A binder for this DUF98 domain-containing protein from Nitrososphaerota must pair with exposed strand edges, whose backbone groups need hydrogen-bond partners, while accommodating the mixed hydrophobic and charged side chains around them.

Target sequence: MPQIFNVKNHHLITIDDIYKLEKISDQKFDLVQRILLIDLGNTQQLLDILNNTKTQIRVLSQIEQRDIIKRKSCIISSTNDILAYANSKIYSRKMPFDVLEEIRECKKGIGKIILYHRLEIFKKITEIGYVPGKYIFKNYSLFHMDYRICRINEIFPIQTK

The starting design, a 63-residue minibinder: MKSQELLEYIFNNTDDVQISIGADDDDDDDDVESFFVVYDDPDGELQTATVYVDKDGNYWVEE

This is the structural model for those sequences.
Amino acid sequence: MPQIFNVKNHHLITIDDIYKLEKISDQKFDLVQRILLIDLGNTQQLLDILNNTKTQIRVLSQIEQRDIIKRKSCIISSTNDILAYANSKIYSRKMPFDVLEEIRECKKGIGKIILYHRLEIFKKITEIGYVPGKYIFKNYSLFHMDYRICRINEIFPIQTK
Amino acid sequence: MKSQELLEYIFNNTDDVQISIGADDDDDDDDVESFFVVYDDPDGELQTATVYVDKDGNYWVEE
Repeated sequence: MPQIFNVKNHHLITIDDIYKLEKISDQKFDLVQRILLIDLGNTQQLLDILNNTKTQIRVLSQIEQRDIIKRKSCIISSTNDILAYANSKIYSRKMPFDVLEEIRECKKGIGKIILYHRLEIFKKITEIGYVPGKYIFKNYSLFHMDYRICRINEIFPIQTK
Repeated sequence: MKSQELLEYIFNNTDDVQISIGADDDDDDDDVESFFVVYDDPDGELQTATVYVDKDGNYWVEE
């Protein structure tokens, strides 16, 4: 049975919540981990920078039922190491057609598609967390014109190079 | 896998400690609590799910 300790914060997730998470877990996150947990930018682009080369998206599965696309993907390095897992829930009724068609192609990360099409978004981090010795994770939503268009779970293996 | 079968699988096959901090969401239902779970499926693949519980103690899960 999983032992889940979730602490509710009434505010937006900020760096203070990383410090709180460190205190509860009695662990200190390194610089890269702190950046990954709080970054409001494009995760694949951040991983390109940190990995010092371009990463690739691998779409592991994508299922569309009614108005929801569920995508499982990972971001892999040039040496085929998995840098991140992503599970995405995409609300297709709220997406422009051109964006949806690229999502359906299963070739690019959702963040890159959004940037290519210049879709204006607000990113809100809803949860940050830690599985000792295994993963850190960040859950967030993307909003376009006040509509939630995506819920995304990103999981980063703790092991480094 | 049915919601109850997945829920039982997660509870019986995941022993990890998970620590997290969550923010309020405008879409949250005050009568339902939820928690995010990272787990390994029977094939050893990393998966995620959200487990819900209502005021009556009824559990269900969504992937």

The binder's first strand runs between two target strands and bonds to both, while its second and third strands lie against the target's sheet. All structures and binding effects described here come from prediction, not from laboratory tests. Each design changes the reference, meaning the best binder so far.

## Design 1: position 20

The first change is leucine in place of Ser20, a first-strand residue that pairs with the backbone of target Phe5 and Val7, hydrogen-bonds to Asn6 and Glu127, and touches Phe137. It appears highly detrimental to predicted binding. No reliable complex emerges; leucine may be too bulky here, and it has no hydroxyl to offer.

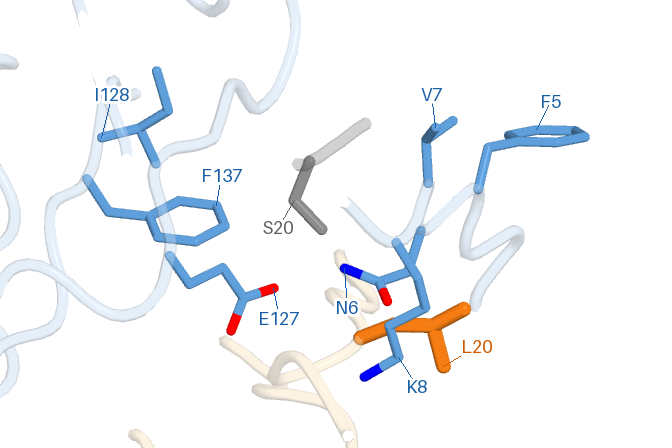
Leucine in place of Ser20, overlaid on the reference pose near target Asn6, Glu127 and Phe137, with the old side chain gray, the new one orange and target residues blue. In every panel, a dashed line is a polar contact in that particular model; the description keeps to bonds found in a majority of the models.

## Design 2: position 19

Tyrosine goes in place of Ile19, which contacts target Phe5 and the helix residues Leu21, Ile24 and Ser25, and bonds to the Tyr130 backbone. This sequence is predicted to bind more tightly and becomes the reference. Tyrosine gives up Leu21 but reaches Pro132, suggesting that a broad ring covers this largely hydrophobic patch better.

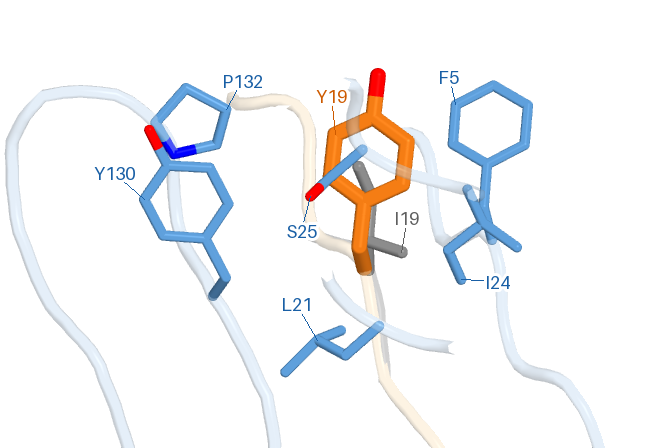
Tyrosine in place of Ile19, among target Phe5, Ile24, Ser25 and Pro132.

## Design 3: position 19

Glutamate in place of Tyr19 removes the ring lying against target Phe5, Ile24, Ser25 and Pro132. When it is introduced, modelled binding is greatly weakened. The binder has no dependable placement, plausibly because a carboxylate is costly to bury among nonpolar groups.

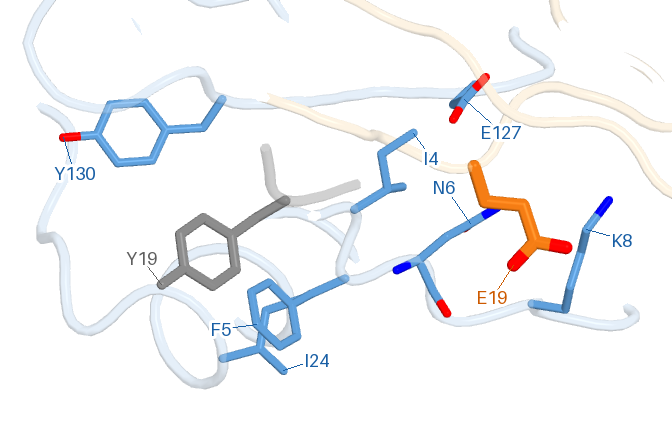
Glutamate in place of Tyr19, overlaid on the reference pose near target Phe5, Ile24 and Tyr130.

## Design 4: position 46

On the third strand, asparagine goes in place of Leu46, which rests on target Tyr85, Tyr135 and Ile155. The change appears very damaging to predicted binding. Asparagine only grazes Tyr85, and binder Asp40 loses its salt bridge to target Lys134. A short polar amide probably leaves this hydrophobic cluster poorly covered.

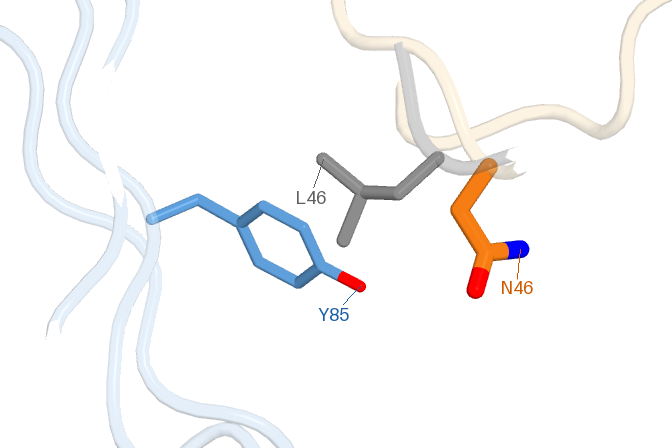
Asparagine in place of Leu46 near target Tyr85, with the earlier binder overlaid on the new pose.

## Design 5: positions 20 and 38

Leucine in place of Ser20, the partner of target Glu127, is combined with methionine in place of Val38, which touches target Tyr135, Phe137 and Ile155 from the second strand. The sequence is predicted to bind far more loosely, with no trustworthy pose. Leucine alone did the same, so methionine cannot be judged.

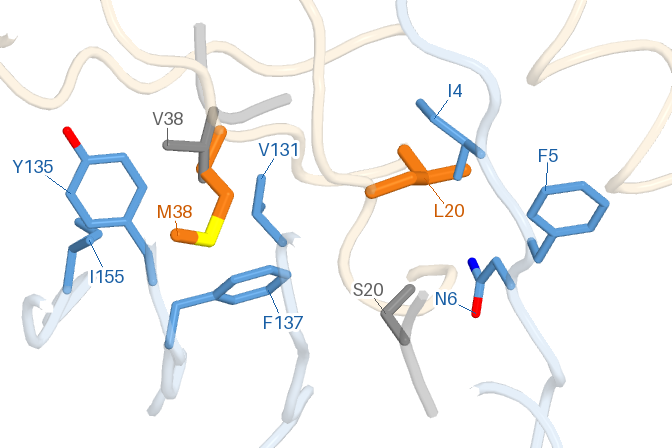
Leucine in place of Ser20 and methionine in place of Val38, overlaid on the reference pose near target Phe5, Tyr135, Phe137 and Ile155.

## Design 6: position 19

Phenylalanine in place of Tyr19 removes the hydroxyl from the ring beside target Phe5 and Pro132. Computed binding is left essentially unchanged, and the reference keeps tyrosine. All the same contacts form, so the ring seems to be the useful part.

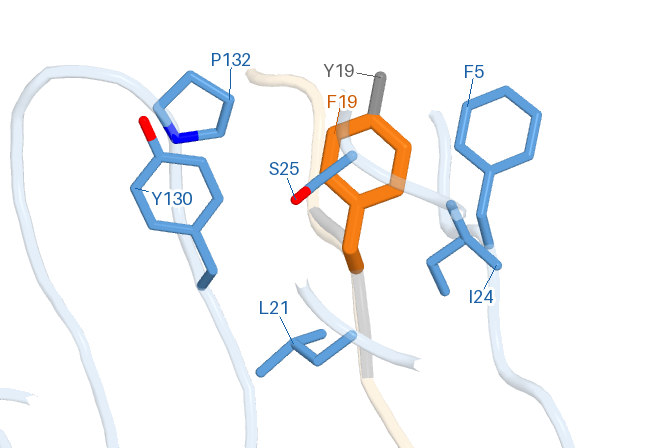
Phenylalanine in place of Tyr19, among target Phe5, Ile24, Ser25 and Pro132.

## Design 7: positions 35 and 36

Isoleucine goes in place of Phe35, which touches target Met1, and glutamine in place of Phe36, which covers target Phe137, Asn139 and Asn153. The pair appears detrimental to predicted binding. Ile35 meets target Ile4 and Asn6, while Gln36 keeps Asn139 and gains Glu127 but leaves Phe137 and Asn153. Backbone bonds to target Met1 also disappear. Lost aromatic contact is a plausible cause, though neither change is isolated.

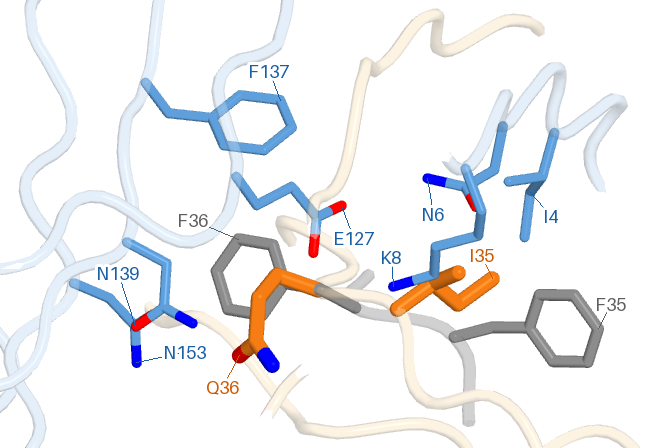
Glutamine in place of Phe36 and isoleucine in place of Phe35, near target Ile4, Asn6, Glu127 and Phe137.

## Design 8: positions 18 and 21

Asparagine goes in place of Gln18, which pairs with target Gln3 and Phe5 and touches Val131 and Phe137. Leucine goes in place of Ile21, which contacts target Val7, Asp17, Lys20 and Leu21 and bonds to the Ile128 backbone. This sequence is expected to bind much more loosely. Its placement is uncertain; both new residues favor strands less than the old ones, but either could be responsible.

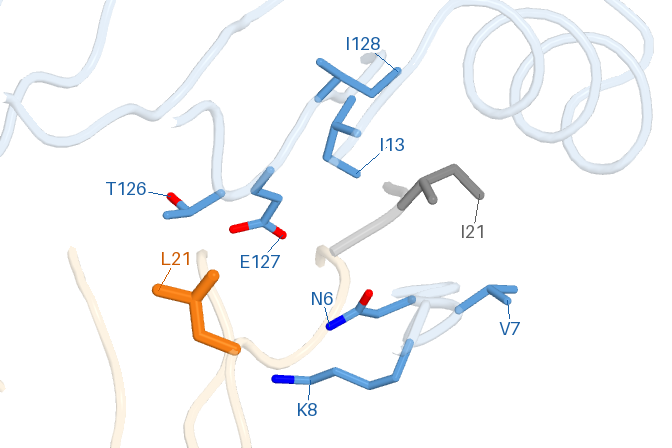
Leucine in place of Ile21, overlaid on the reference pose near target Val7, Ile13 and Ile128.

## Design 9: position 21

Asparagine in place of Ile21 alters only the side chain wedged between target Val7 and the helix carrying Leu21. When it is introduced, predicted binding is sharply weakened. No credible complex forms, perhaps because asparagine offers neither the hydrophobic bulk nor the strand preference of isoleucine.

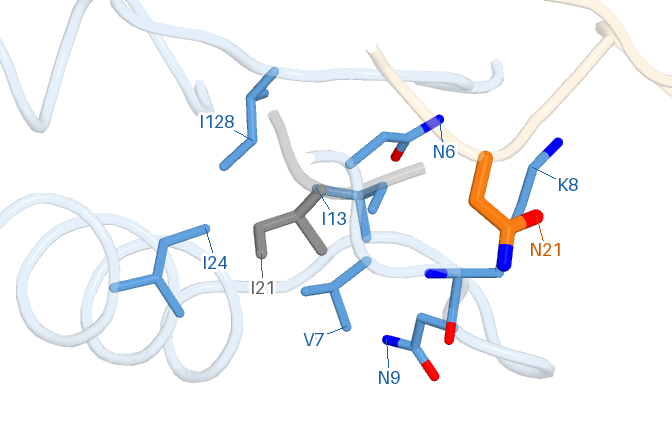
Asparagine in place of Ile21, overlaid on the reference pose near target Val7, Ile13 and Ile128.

## Design 10: positions 19 and 25

Phenylalanine in place of Tyr19, on the target's Phe5 patch, comes with glutamine in place of Asp25, a loop residue salt-bridged to target Arg148 and Arg151. Together they appear inconsequential for modelled binding and are not kept. The ring holds its contacts, while Gln25 trades the bridges for a touch on target Thr126. Binder Asp27, which pairs with the same arginines, may suffice.

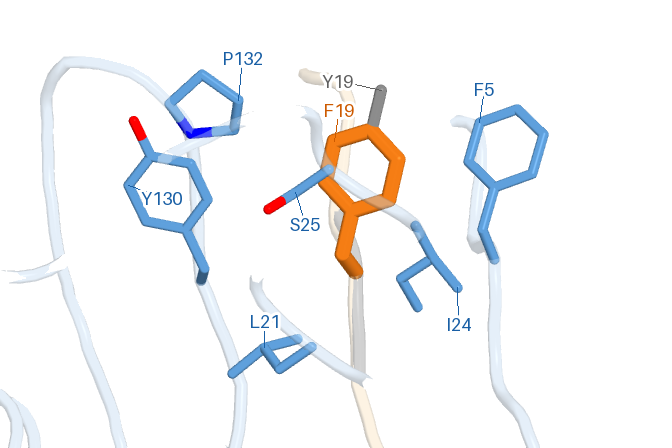
Phenylalanine in place of Tyr19, beside target Phe5, Ile24 and Pro132.

## Design 11: positions 18 and 25

Glutamate goes in place of Gln18, which lies against target Val131 and Phe137, and serine in place of the arginine-pairing Asp25. The sequence is predicted to bind about as tightly, so the reference stands. Glu18, similar in shape to glutamine, keeps those contacts and its backbone bonds and adds target Ile4, despite the like charge of target Glu127 nearby. Ser25 makes no lasting contact, again suggesting that Asp25 is dispensable.

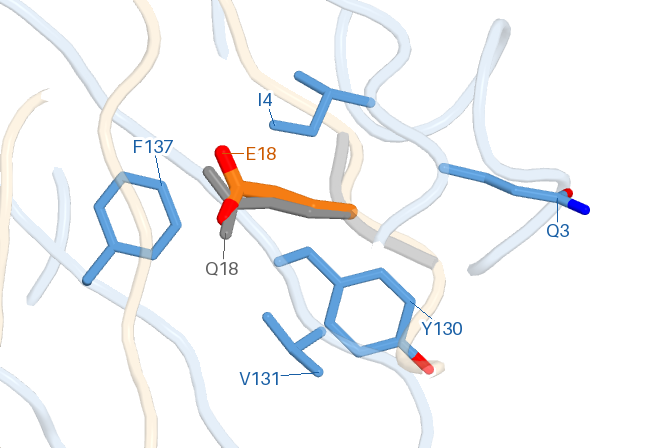
Glutamate in place of Gln18, near target Gln3, Ile4, Val131 and Phe137.

## Design 12: positions 15 and 27

Valine goes in place of Asp15, which only brushes target Met1 and Pro2, and histidine in place of Asp27, which forms salt bridges with target Arg148 and Arg151. With both introduced, computed binding is weakened. Neither new residue holds a contact, and binder Thr14 loses its backbone bond to target Met1. The missing charge at 27 may matter, but the valine could also contribute.

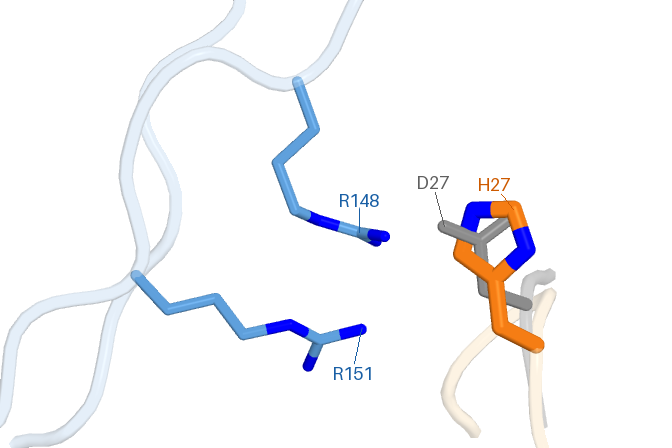
Histidine in place of Asp27, near target Arg148 and Arg151.

## Design 13: positions 14 and 22

Valine goes in place of Thr14, which bonds to the target's Met1 backbone and touches Pro2, and lysine in place of Gly22, which pairs with the backbone of target Val7 and Asn9. The pair appears beneficial to predicted binding, and this design becomes the reference. Both positions keep their contacts, Lys22 adds target Asn6 and Glu127, and binder Ile21 now reaches target Ile13 and Ile128. Replacing flexible glycine may steady the strand, and a positive charge suits the nearby glutamate, although valine may share the credit.

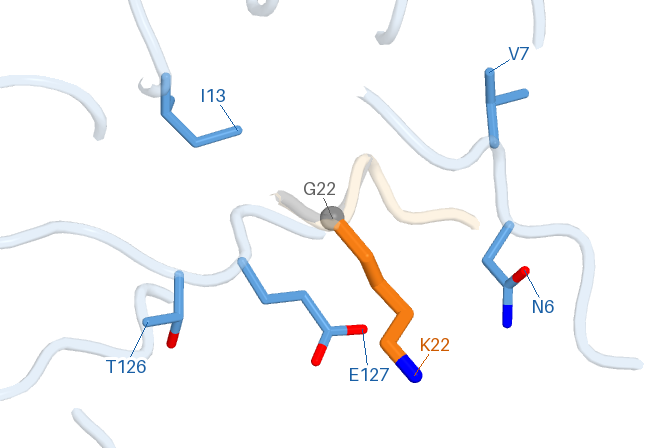
Lysine in place of Gly22, beside target Asn6, Val7 and Glu127.

## Design 14: position 19

Lysine goes in place of Tyr19, whose ring spans target Phe5, Ile24, Ser25 and Pro132. This sequence is predicted to bind more loosely. Lysine misses Pro132 but retains the others, and binder Phe11 and Asp16 lose backbone bonds to the target. Its long hydrocarbon stem probably imitates the ring in part, as the shorter glutamate could not.

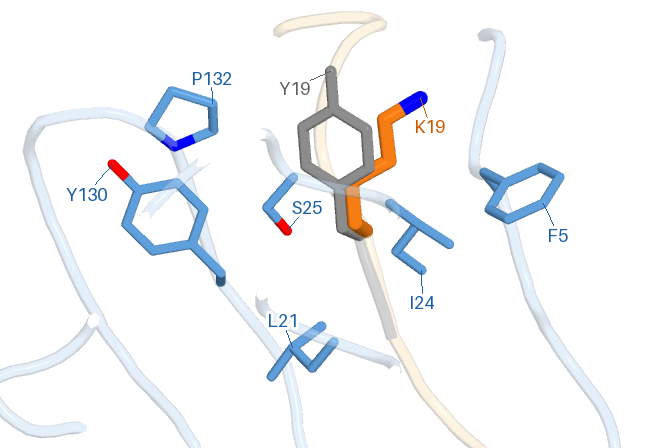
Lysine in place of Tyr19, near target Phe5, Ile24, Ser25 and Pro132.

## Design 15: positions 19 and 22

Leucine goes in place of Tyr19, on the same target patch, and alanine in place of Lys22, which touches target Asn6 and Glu127. When both are introduced, modelled binding is weakened. Leu19 misses target Ile24 and Pro132, Ala22 misses Asn6, and binder Ile21 loses its recently gained contacts. Both side chains are smaller, and either loss of reach could explain the result.

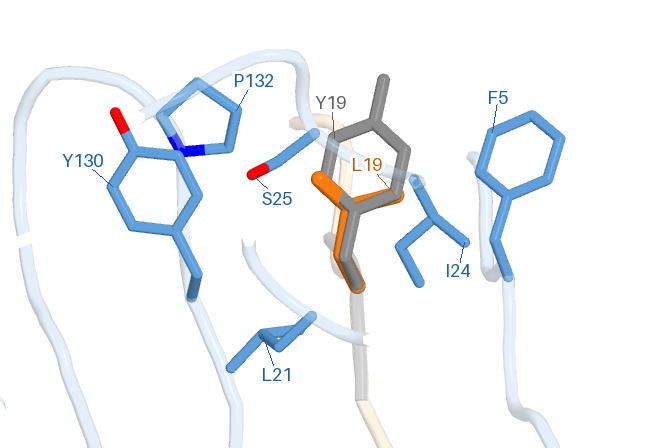
Leucine in place of Tyr19, near target Phe5, Ile24, Ser25 and Pro132.

## Design 16: positions 17 and 35

Proline goes in place of Val17, a first-strand residue touching target Gln3 and Phe5, and tyrosine in place of Phe35, which now touches target Ile4. The pair appears strongly detrimental to predicted binding. The pose is unresolved. Proline is the likelier cause, since it lacks an amide hydrogen and distorts strands, but it is not tested alone.

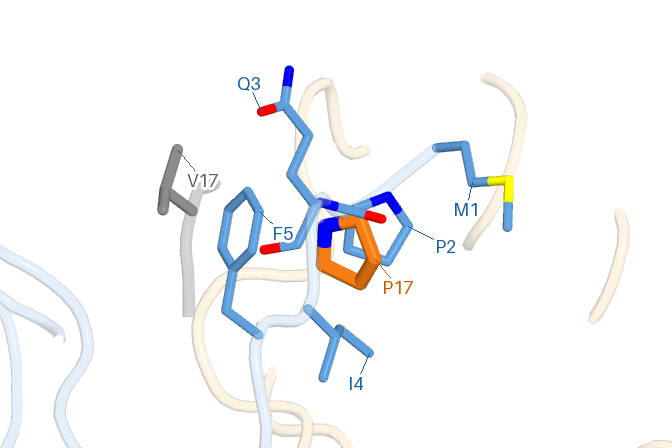
Proline in place of Val17, overlaid on the reference pose near target Pro2, Gln3 and Phe5.

## The resulting binder

Design 13 is the best overall, carrying Val14, Tyr19 and Lys22. It is predicted to bind far better than the start, with a confidently modelled interface.

Its sequence: MKSQELLEYIFNNVDDVQYSIKADDDDDDDDVESFFVVYDDPDGELQTATVYVDKDGNYWVEE

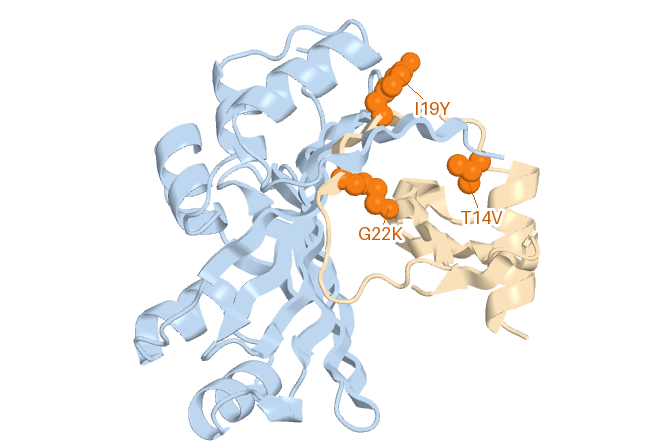
The final complex, with the target pale blue, the binder pale orange and the side chains that differ from the start as orange spheres.

## What the target asks of a binder

The predictions favor a regular strand across binder positions 17 to 23, bonded to the target backbone on both sides. Along it, they favor tyrosine or phenylalanine at 19 for the target's Phe5 patch, a small serine at 20, and hydrophobic isoleucine at 21. Lysine at 22, near target Glu127, is favored together with valine at 14. Away from this strand, Leu46 should stay hydrophobic to cover target Tyr85, Tyr135 and Ile155. Phe36 and Asp27 are worth keeping, though that evidence comes only from paired changes.

Position 25 appears tolerant, and 18 accepts glutamate. The predictions argue against charge at 19, bulk at 20, short polar side chains at 21 or 46 and, less certainly, proline within the pairing strand.